User: The target is a DUF3127 domain-containing protein from Bacteroidota, possibly just one domain of it: MQLTAKLVQLLPLQTGQGKNGPWKKQDIVVETEGQYPKKVCISIWGDKADEKVLQVGNTLKIDFDVESREYNGRWYTDVKAWKVEAAGGTTFDHDAPPFTDEGPIDSENDLPF

The starting design is a 74-residue minibinder: SPDEEAEELWYFLLDIMLDFRREAAETSERLYRVARRYISRMKRLLQSSDGGDAEEFRRLFDEFLREYDRVAAQ

Here is the predicted structure of the unmutated complex.
């Protein structure tokens, strides 16, 4: 699943040791786009996100899984990101000279369309 | 594999315990301390030389829920 949302909060980083080495979990709170914005808490395990993109106020493109498990008559839902990127390509170094004018693609991509 | 499934269960149960601690931080220092203690125990259980198994993880989580509820009723 994929969503685009604004990062509104970084929760405290959780760390520890697992069977296969150290683990970390960074929970984030994002706000969805649209007429009725909603907050979503998303868990990022390990190195699924570049820390540079985790700046409060950034718009993120998040690929995630949603799974619920029942335990003792209660349902627990988990939202886990497996990829997090800056949305909208707000990094702008595509205007930096490509080393290459090697293809018409650069010319076509630069055209306003 | 049985080991991978047990570790996946461990992460799931730990994640729930972290959620309880997050909520308790807003409502009750006593509940926060219960959650912190059991989170530490769950982390140590995975690190033990036996590595823990799914049954041990479930037992510890069930003990956590009972203690959390007991303290919440005070």
């Amino acid at each position: 699943m994929q969503l685009t949302a604004k990062l509104v909060q970084l929760l405290p980083l959780q760390t520890g040791q697992g069977k296969n080495g150290p683990w970390k979990k960074q929970d984030i709170v994002v706000e969805t786009e649209g007429q009725y914005p909603k907050k979503v808490c998303i868990s990022i395990w390990g190195d699924k996100a570049d820390e540079k993109v985790l700046q409060v106020g950034n718009t993120l493109k998040i690929d995630f899984d949603v799974e619920s498990r029942e335990y003792n008559g209660r349902w627990y839902t988990d939202v886990k990101a497996w990829k997090v990127e800056a949305a909208g390509g707000t990094t702008f170094d595509h205007d930096a000279p490509p080393f290459t004018d090697e293809g018409p693609i650069d010319s076509e991509n630069d055209l306003p369309f | 594999s049985p080991d991978e499934e047990a570790e996946e269960l461990w992460y799931f149960l730990l994640d729930i315990m972290l959620d309880f601690r997050r909520e308790a931080a807003e409502t009750s220092e006593r509940l926060y301390r219960v959650a912190r203690r059991y989170i530490s125990r769950m982390k140590r259980l995975l690190q033990s030389s036996d590595g823990g198994d799914a049954e041990e993880f479930r037992r510890l989580f069930d003990e956590f829920l009972r203690e959390y509820d007991r303290v919440a009723a005070q």

How does it sit on the target?

Model: Every structure and effect on binding here comes from computation, not experiment. The binder has three helices and lies against target strands and nearby loops. Helix 1 supplies most of the interface: its W10, Y11 and L14 rest on target W23, F12 and I16 on target Y76, and D15 pairs with target K25. Helix 2 runs beside target residues T15 to G18, while helix 3 meets target Y71.

User: What does R22→H do, in helix 1?

Model: It is predicted to bind worse. Binder R22 lies against target L11 and forms a salt bridge with target D27, which a shorter, mostly neutral histidine would probably lose. The variant cannot be placed reliably, so its contacts are unknown. The start remains the incumbent, the best design so far.

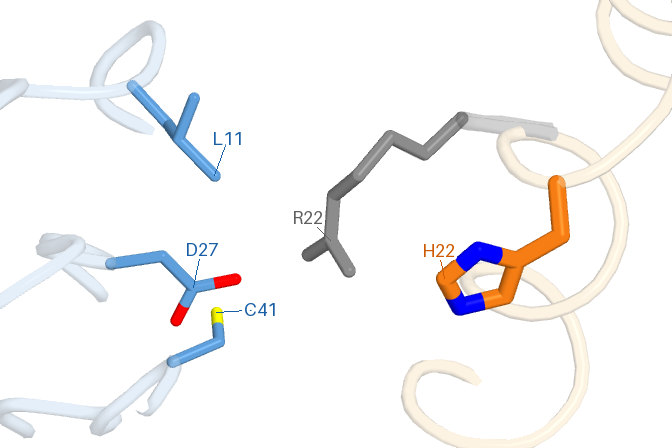
R22→H laid onto the earlier pose, with the old side chain gray, the new one orange, and target L11, D27 and C41 blue. Only one of the repeated predictions is pictured each time, with dashes for its possible hydrogen bonds; a bond that most other predictions lack is treated as absent in the text.

User: And Y11→W/R58→I, in helices 1 and 3?

Model: Predicted affinity decreases, and neither is kept. Binder Y11 contacts target W23 and W45, while binder R58 leans on target Y71. With no dependable pose for the variant, this trial alone cannot show which substitution is responsible.

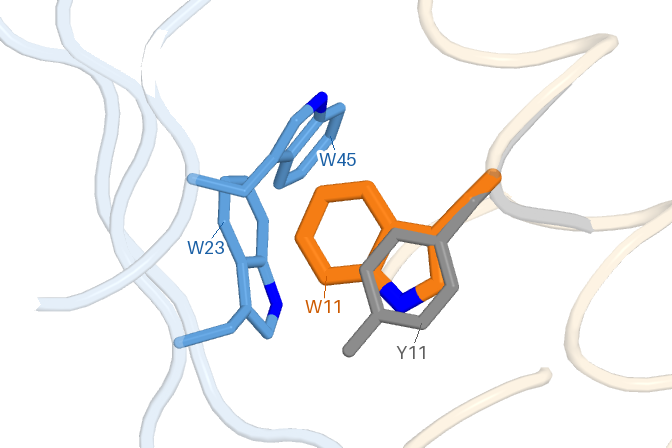
Y11→W laid onto the earlier pose, beside target W23 and W45.

User: What about K43→E, in helix 2?

Model: This is predicted to bind far better and becomes the incumbent. The lysine rests on target W23 and hydrogen-bonds to the backbone of target T15, whereas the glutamate only grazes target G16, Q17 and W23. Elsewhere, binder L18 gains contact with target W23, and binder D19 forms a salt bridge with target K25. Removing the lysine may let helix 1 settle more closely, since the glutamate's own contacts explain little.

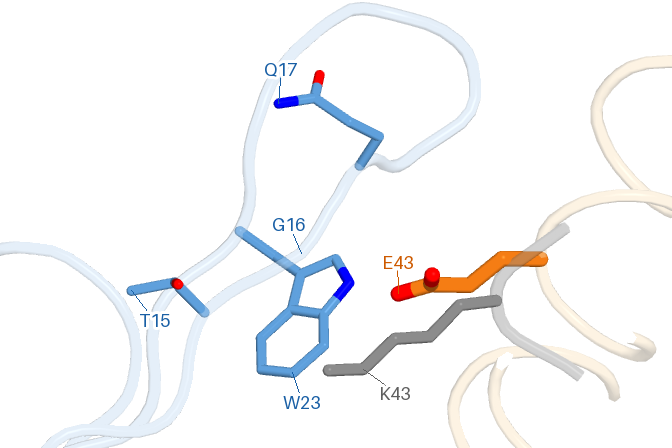
K43→E with target T15, G16, Q17 and W23.

User: How does L14→W fare, in helix 1?

Model: Computed binding goes down, so the leucine stays. Leucine touches target W23, and tryptophan also reaches target Q14, K25 and W45. However, the contacts just gained by binder L18 and D19 disappear, as does that between binder D15 and target W45. The large ring seems to gain contact at its neighbors' expense.

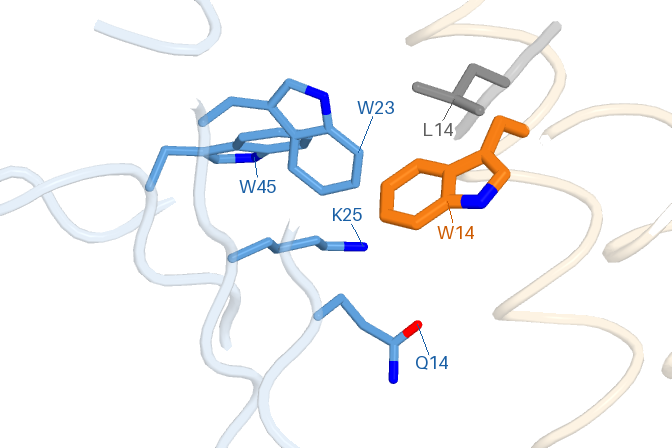
L14→W among target Q14, W23, K25 and W45.

User: What happens with D15→R/G52→E, in helix 1 and a loop?

Model: Predicted affinity is lower, and the pair is dropped. Binder D15 pairs with target K25 but sits near the like-charged target D78. Arginine instead forms a salt bridge with that aspartate, contacts target Y76 and hydrogen-bonds to the backbone of target T77. Binder position 52 goes from no stable contact to brushing target Q17 and K19. The pose changes too, so the new contacts may come at the cost of the overall fit.

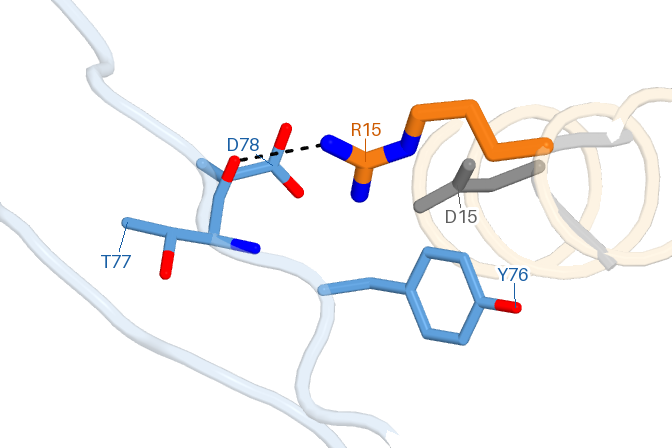
D15→R with target Y76, T77 and D78, the old binder laid onto the new pose.

User: And D15→S alone?

Model: Predicted affinity increases, making this the incumbent. Serine gives up the salt bridge and a contact with target W45, but hydrogen-bonds to both target K25 and D78. A small, neutral hydroxyl plausibly suits a spot between opposite charges because it repels neither. Binder L9 also gains contact with target R69, and binder F12 with target E67 and S68, although helix 3 loses some contacts with target Y71.

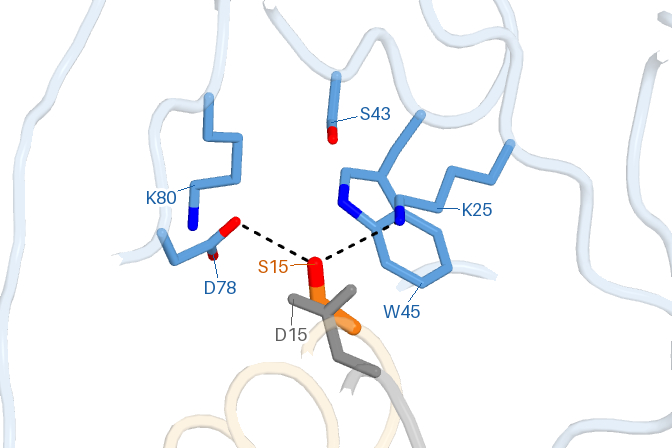
D15→S with target K25, S43, W45, D78 and K80.

User: What comes of Y11→R/E43→D?

Model: The variant is predicted to bind far worse and is set aside. Arginine, like tyrosine, lies on target W45. In the incumbent, binder E43 now hydrogen-bonds to target W23 and the backbone of target Q17, and aspartate keeps both bonds. Hydrogen bonds are lost from binder R21 to target Q14 and from binder Q47 to the backbone of target G18. The shorter acid may shift helix 2, or arginine may suit the aromatic surface poorly, but the effects cannot be separated.

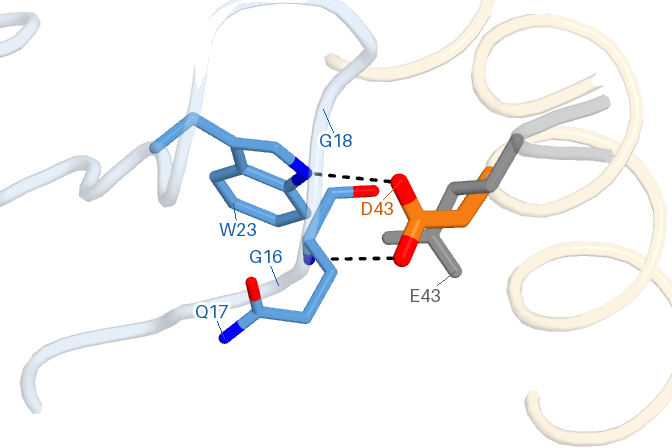
E43→D with target G16, Q17, G18 and W23.

User: How about L9→W, in helix 1?

Model: It is predicted to be deleterious, so the incumbent stands. Either side chain rests on target R69. With tryptophan, binder L13 loses target Y71, while binder D62 picks up target Y71 and N72. The extra bulk may displace a more useful hydrophobic contact.

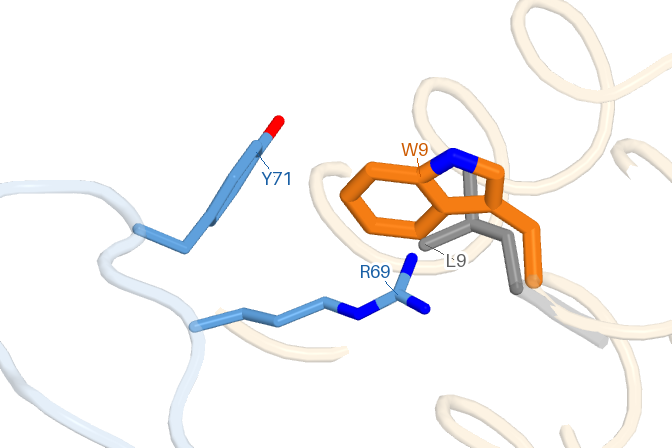
L9→W near target R69 and Y71.

User: What does F61→Y do, in helix 3?

Model: Computed binding goes down sharply, and the phenylalanine stays. Both rings meet target Y71, but binder S15 loses its hydrogen bond to target D78, and binder L65 loses contact with target Y76. The added hydroxyl is perhaps hard to accommodate in a snug hydrophobic site, disturbing the surrounding interface.

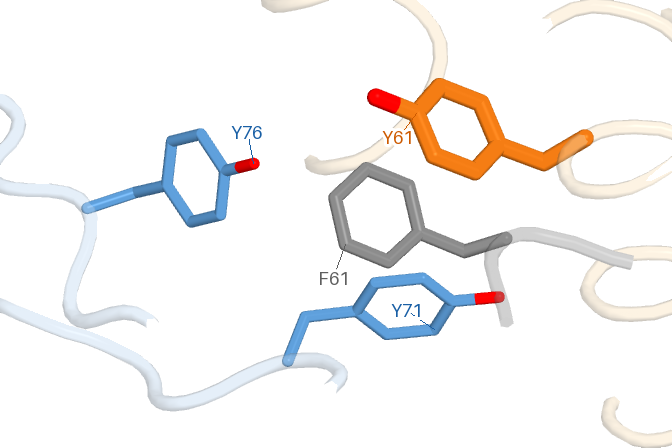
F61→Y with target Y71 and Y76.

User: And F61→V?

Model: Predicted affinity is lower than the incumbent's, so it is not kept. Valine still touches target Y71, and binder W10 and Y11 gain contact with target W23, so the contacts offer no clear cause. A small branched side chain may cover the target's tyrosine less well. Together, the two trials suggest a preference for a nonpolar ring.

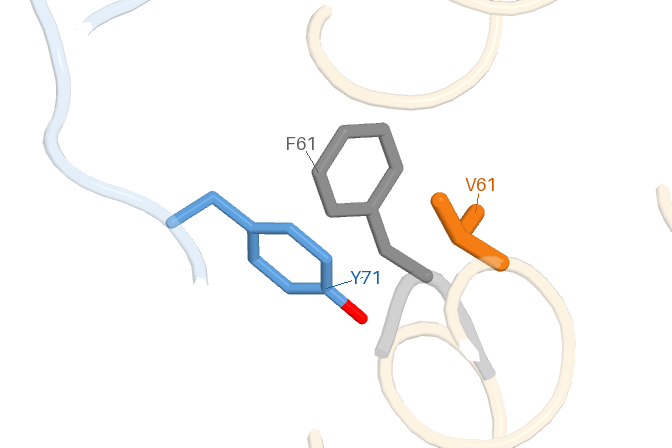
F61→V beside target Y71.

User: What about R58→I by itself?

Model: It is predicted to be neutral, leaving the incumbent in place. Isoleucine lies against target Y71 as arginine does, so the positive charge appears dispensable. This points toward Y11→W as the problem in the earlier pair, although the binder has changed since then.

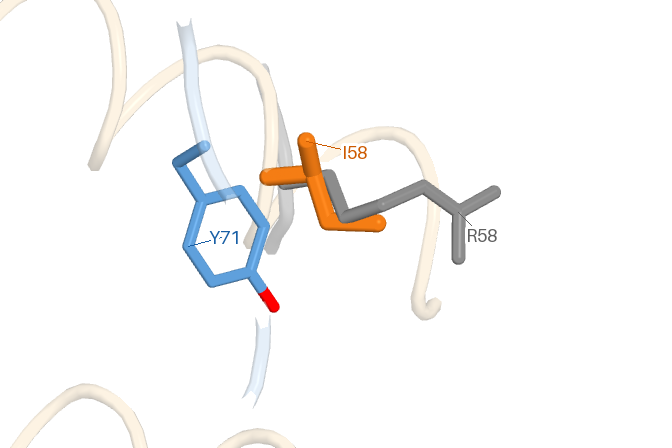
R58→I beside target Y71.

User: How does L46→A/R58→E fare, in helices 2 and 3?

Model: Computed binding goes up, and both substitutions enter the incumbent. Binder L46 rests on target G18 and K19, while alanine only skims the latter. Glutamate at binder position 58 keeps the contact with target Y71 and adds a hydrogen bond to it. Binder W10 also reaches target G18, and binder E43 settles against target Q17. The new bond, the room freed beside the target loop, or both could account for the gain.

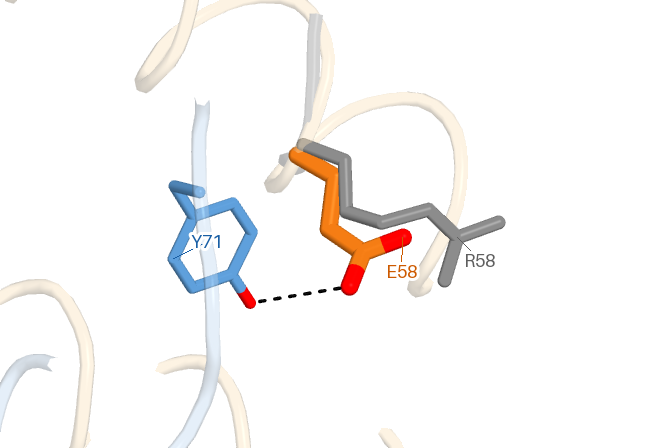
R58→E beside target Y71.

User: What happens with I16→R, in helix 1?

Model: Predicted affinity is about the same, so isoleucine stays. Arginine preserves the contact with target Y76 and adds a salt bridge to target D78. It also approaches the positive target K25, and binder S15 loses its bond to target D78, so gains and losses may cancel.

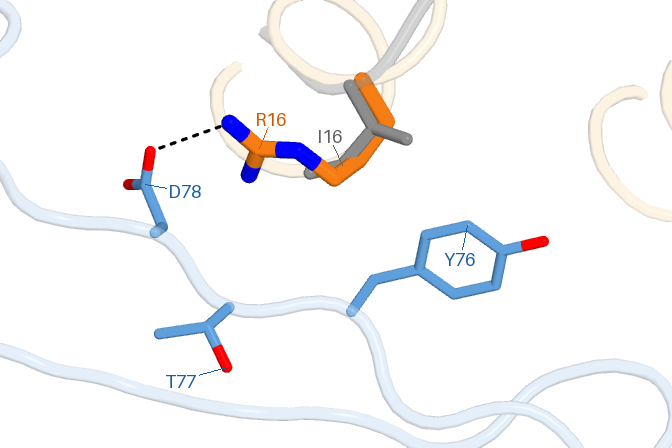
I16→R with target Y76, T77 and D78.

User: And R21→A/E58→D, in helices 1 and 3?

Model: The pair is predicted to be neutral and is not carried forward. Alanine gives up the arginine's hydrogen bond to target Q14, while aspartate touches and hydrogen-bonds to target Y71 as glutamate does. The lost bond seems to matter little, unless the substitutions offset each other.

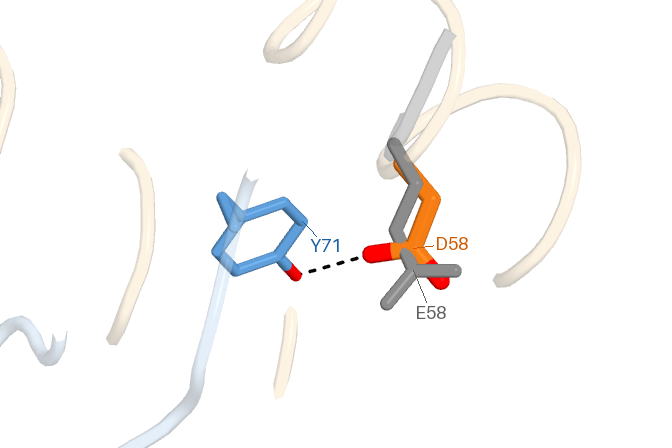
E58→D beside target Y71.

User: What does L18→P do, in helix 1?

Model: Predicted affinity decreases greatly, and the incumbent is unchanged. The leucine lies against target Q14 and W23, whereas the variant has no trustworthy placement. Proline lacks the backbone amide hydrogen that a helix needs, so it probably distorts the main binding helix as well as removing a hydrophobic contact.

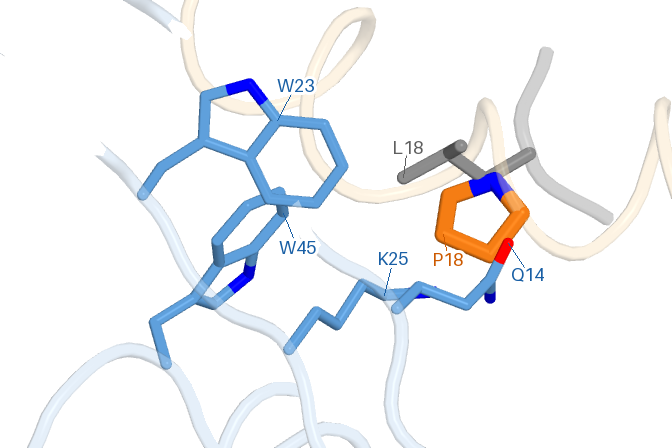
L18→P laid onto the earlier pose, with target Q14, W23, K25 and W45.

User: How about Y11→L/D62→W, in helices 1 and 3?

Model: Computed binding is essentially unchanged, and neither is adopted. Leucine retains the tyrosine's contact with target W45. Tryptophan lies on target Y71 and N72, where aspartate hardly reaches the former. Binder E7 gains a salt bridge with target K19, and the backbone of binder S15 a hydrogen bond to target K25. The contacts do not explain why these additions bring no net gain.

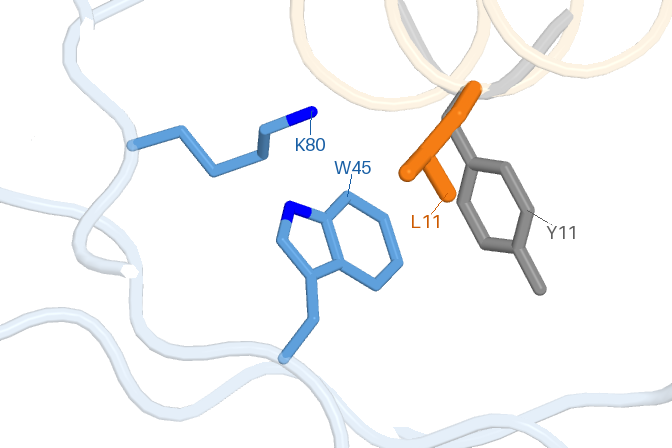
Binder Y11→L with target W45 and K80.

User: Which design comes out best overall?

Model: The one carrying D15→S/K43→E/L46→A/R58→E, which is predicted to bind far better than the start and has a confidently modelled interface. Its sequence is: SPDEEAEELWYFLLSIMLDFRREAAETSERLYRVARRYISRMERLAQSSDGGDAEEFERLFDEFLREYDRVAAQ

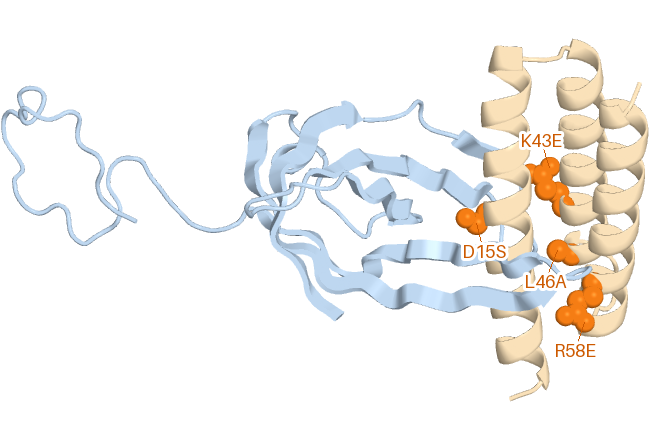
The final complex, with the target pale blue, the binder pale orange, and side chains that differ from the start as orange spheres.

User: What does this target want from a binder?

Model: The predictions favor an unbroken helix 1 that lays hydrophobic side chains over the target's aromatic residues. Binder Y11, L14 and L18 cover target W23 and W45, while binder F12, I16 and F20, with L65 from helix 3, cover target Y76. Binder L13 and F61 meet target Y71, with phenylalanine preferred at 61 over tyrosine or valine.

At the binder's polar positions, they favor serine at 15 between target K25 and D78, arginine at 22 facing target D27, and glutamate over lysine at 43, near target Q17 and W23. Alanine at 46 and glutamate at 58 are favored as a pair, though 58 tolerates several side chains.

The predictions argue against proline at binder position 18, tryptophan at 9 or 14, and the combinations that put tryptophan or arginine at 11 or arginine at 15. Added bulk or a new salt bridge brings no predicted gain in these trials when it displaces contacts the binder already makes.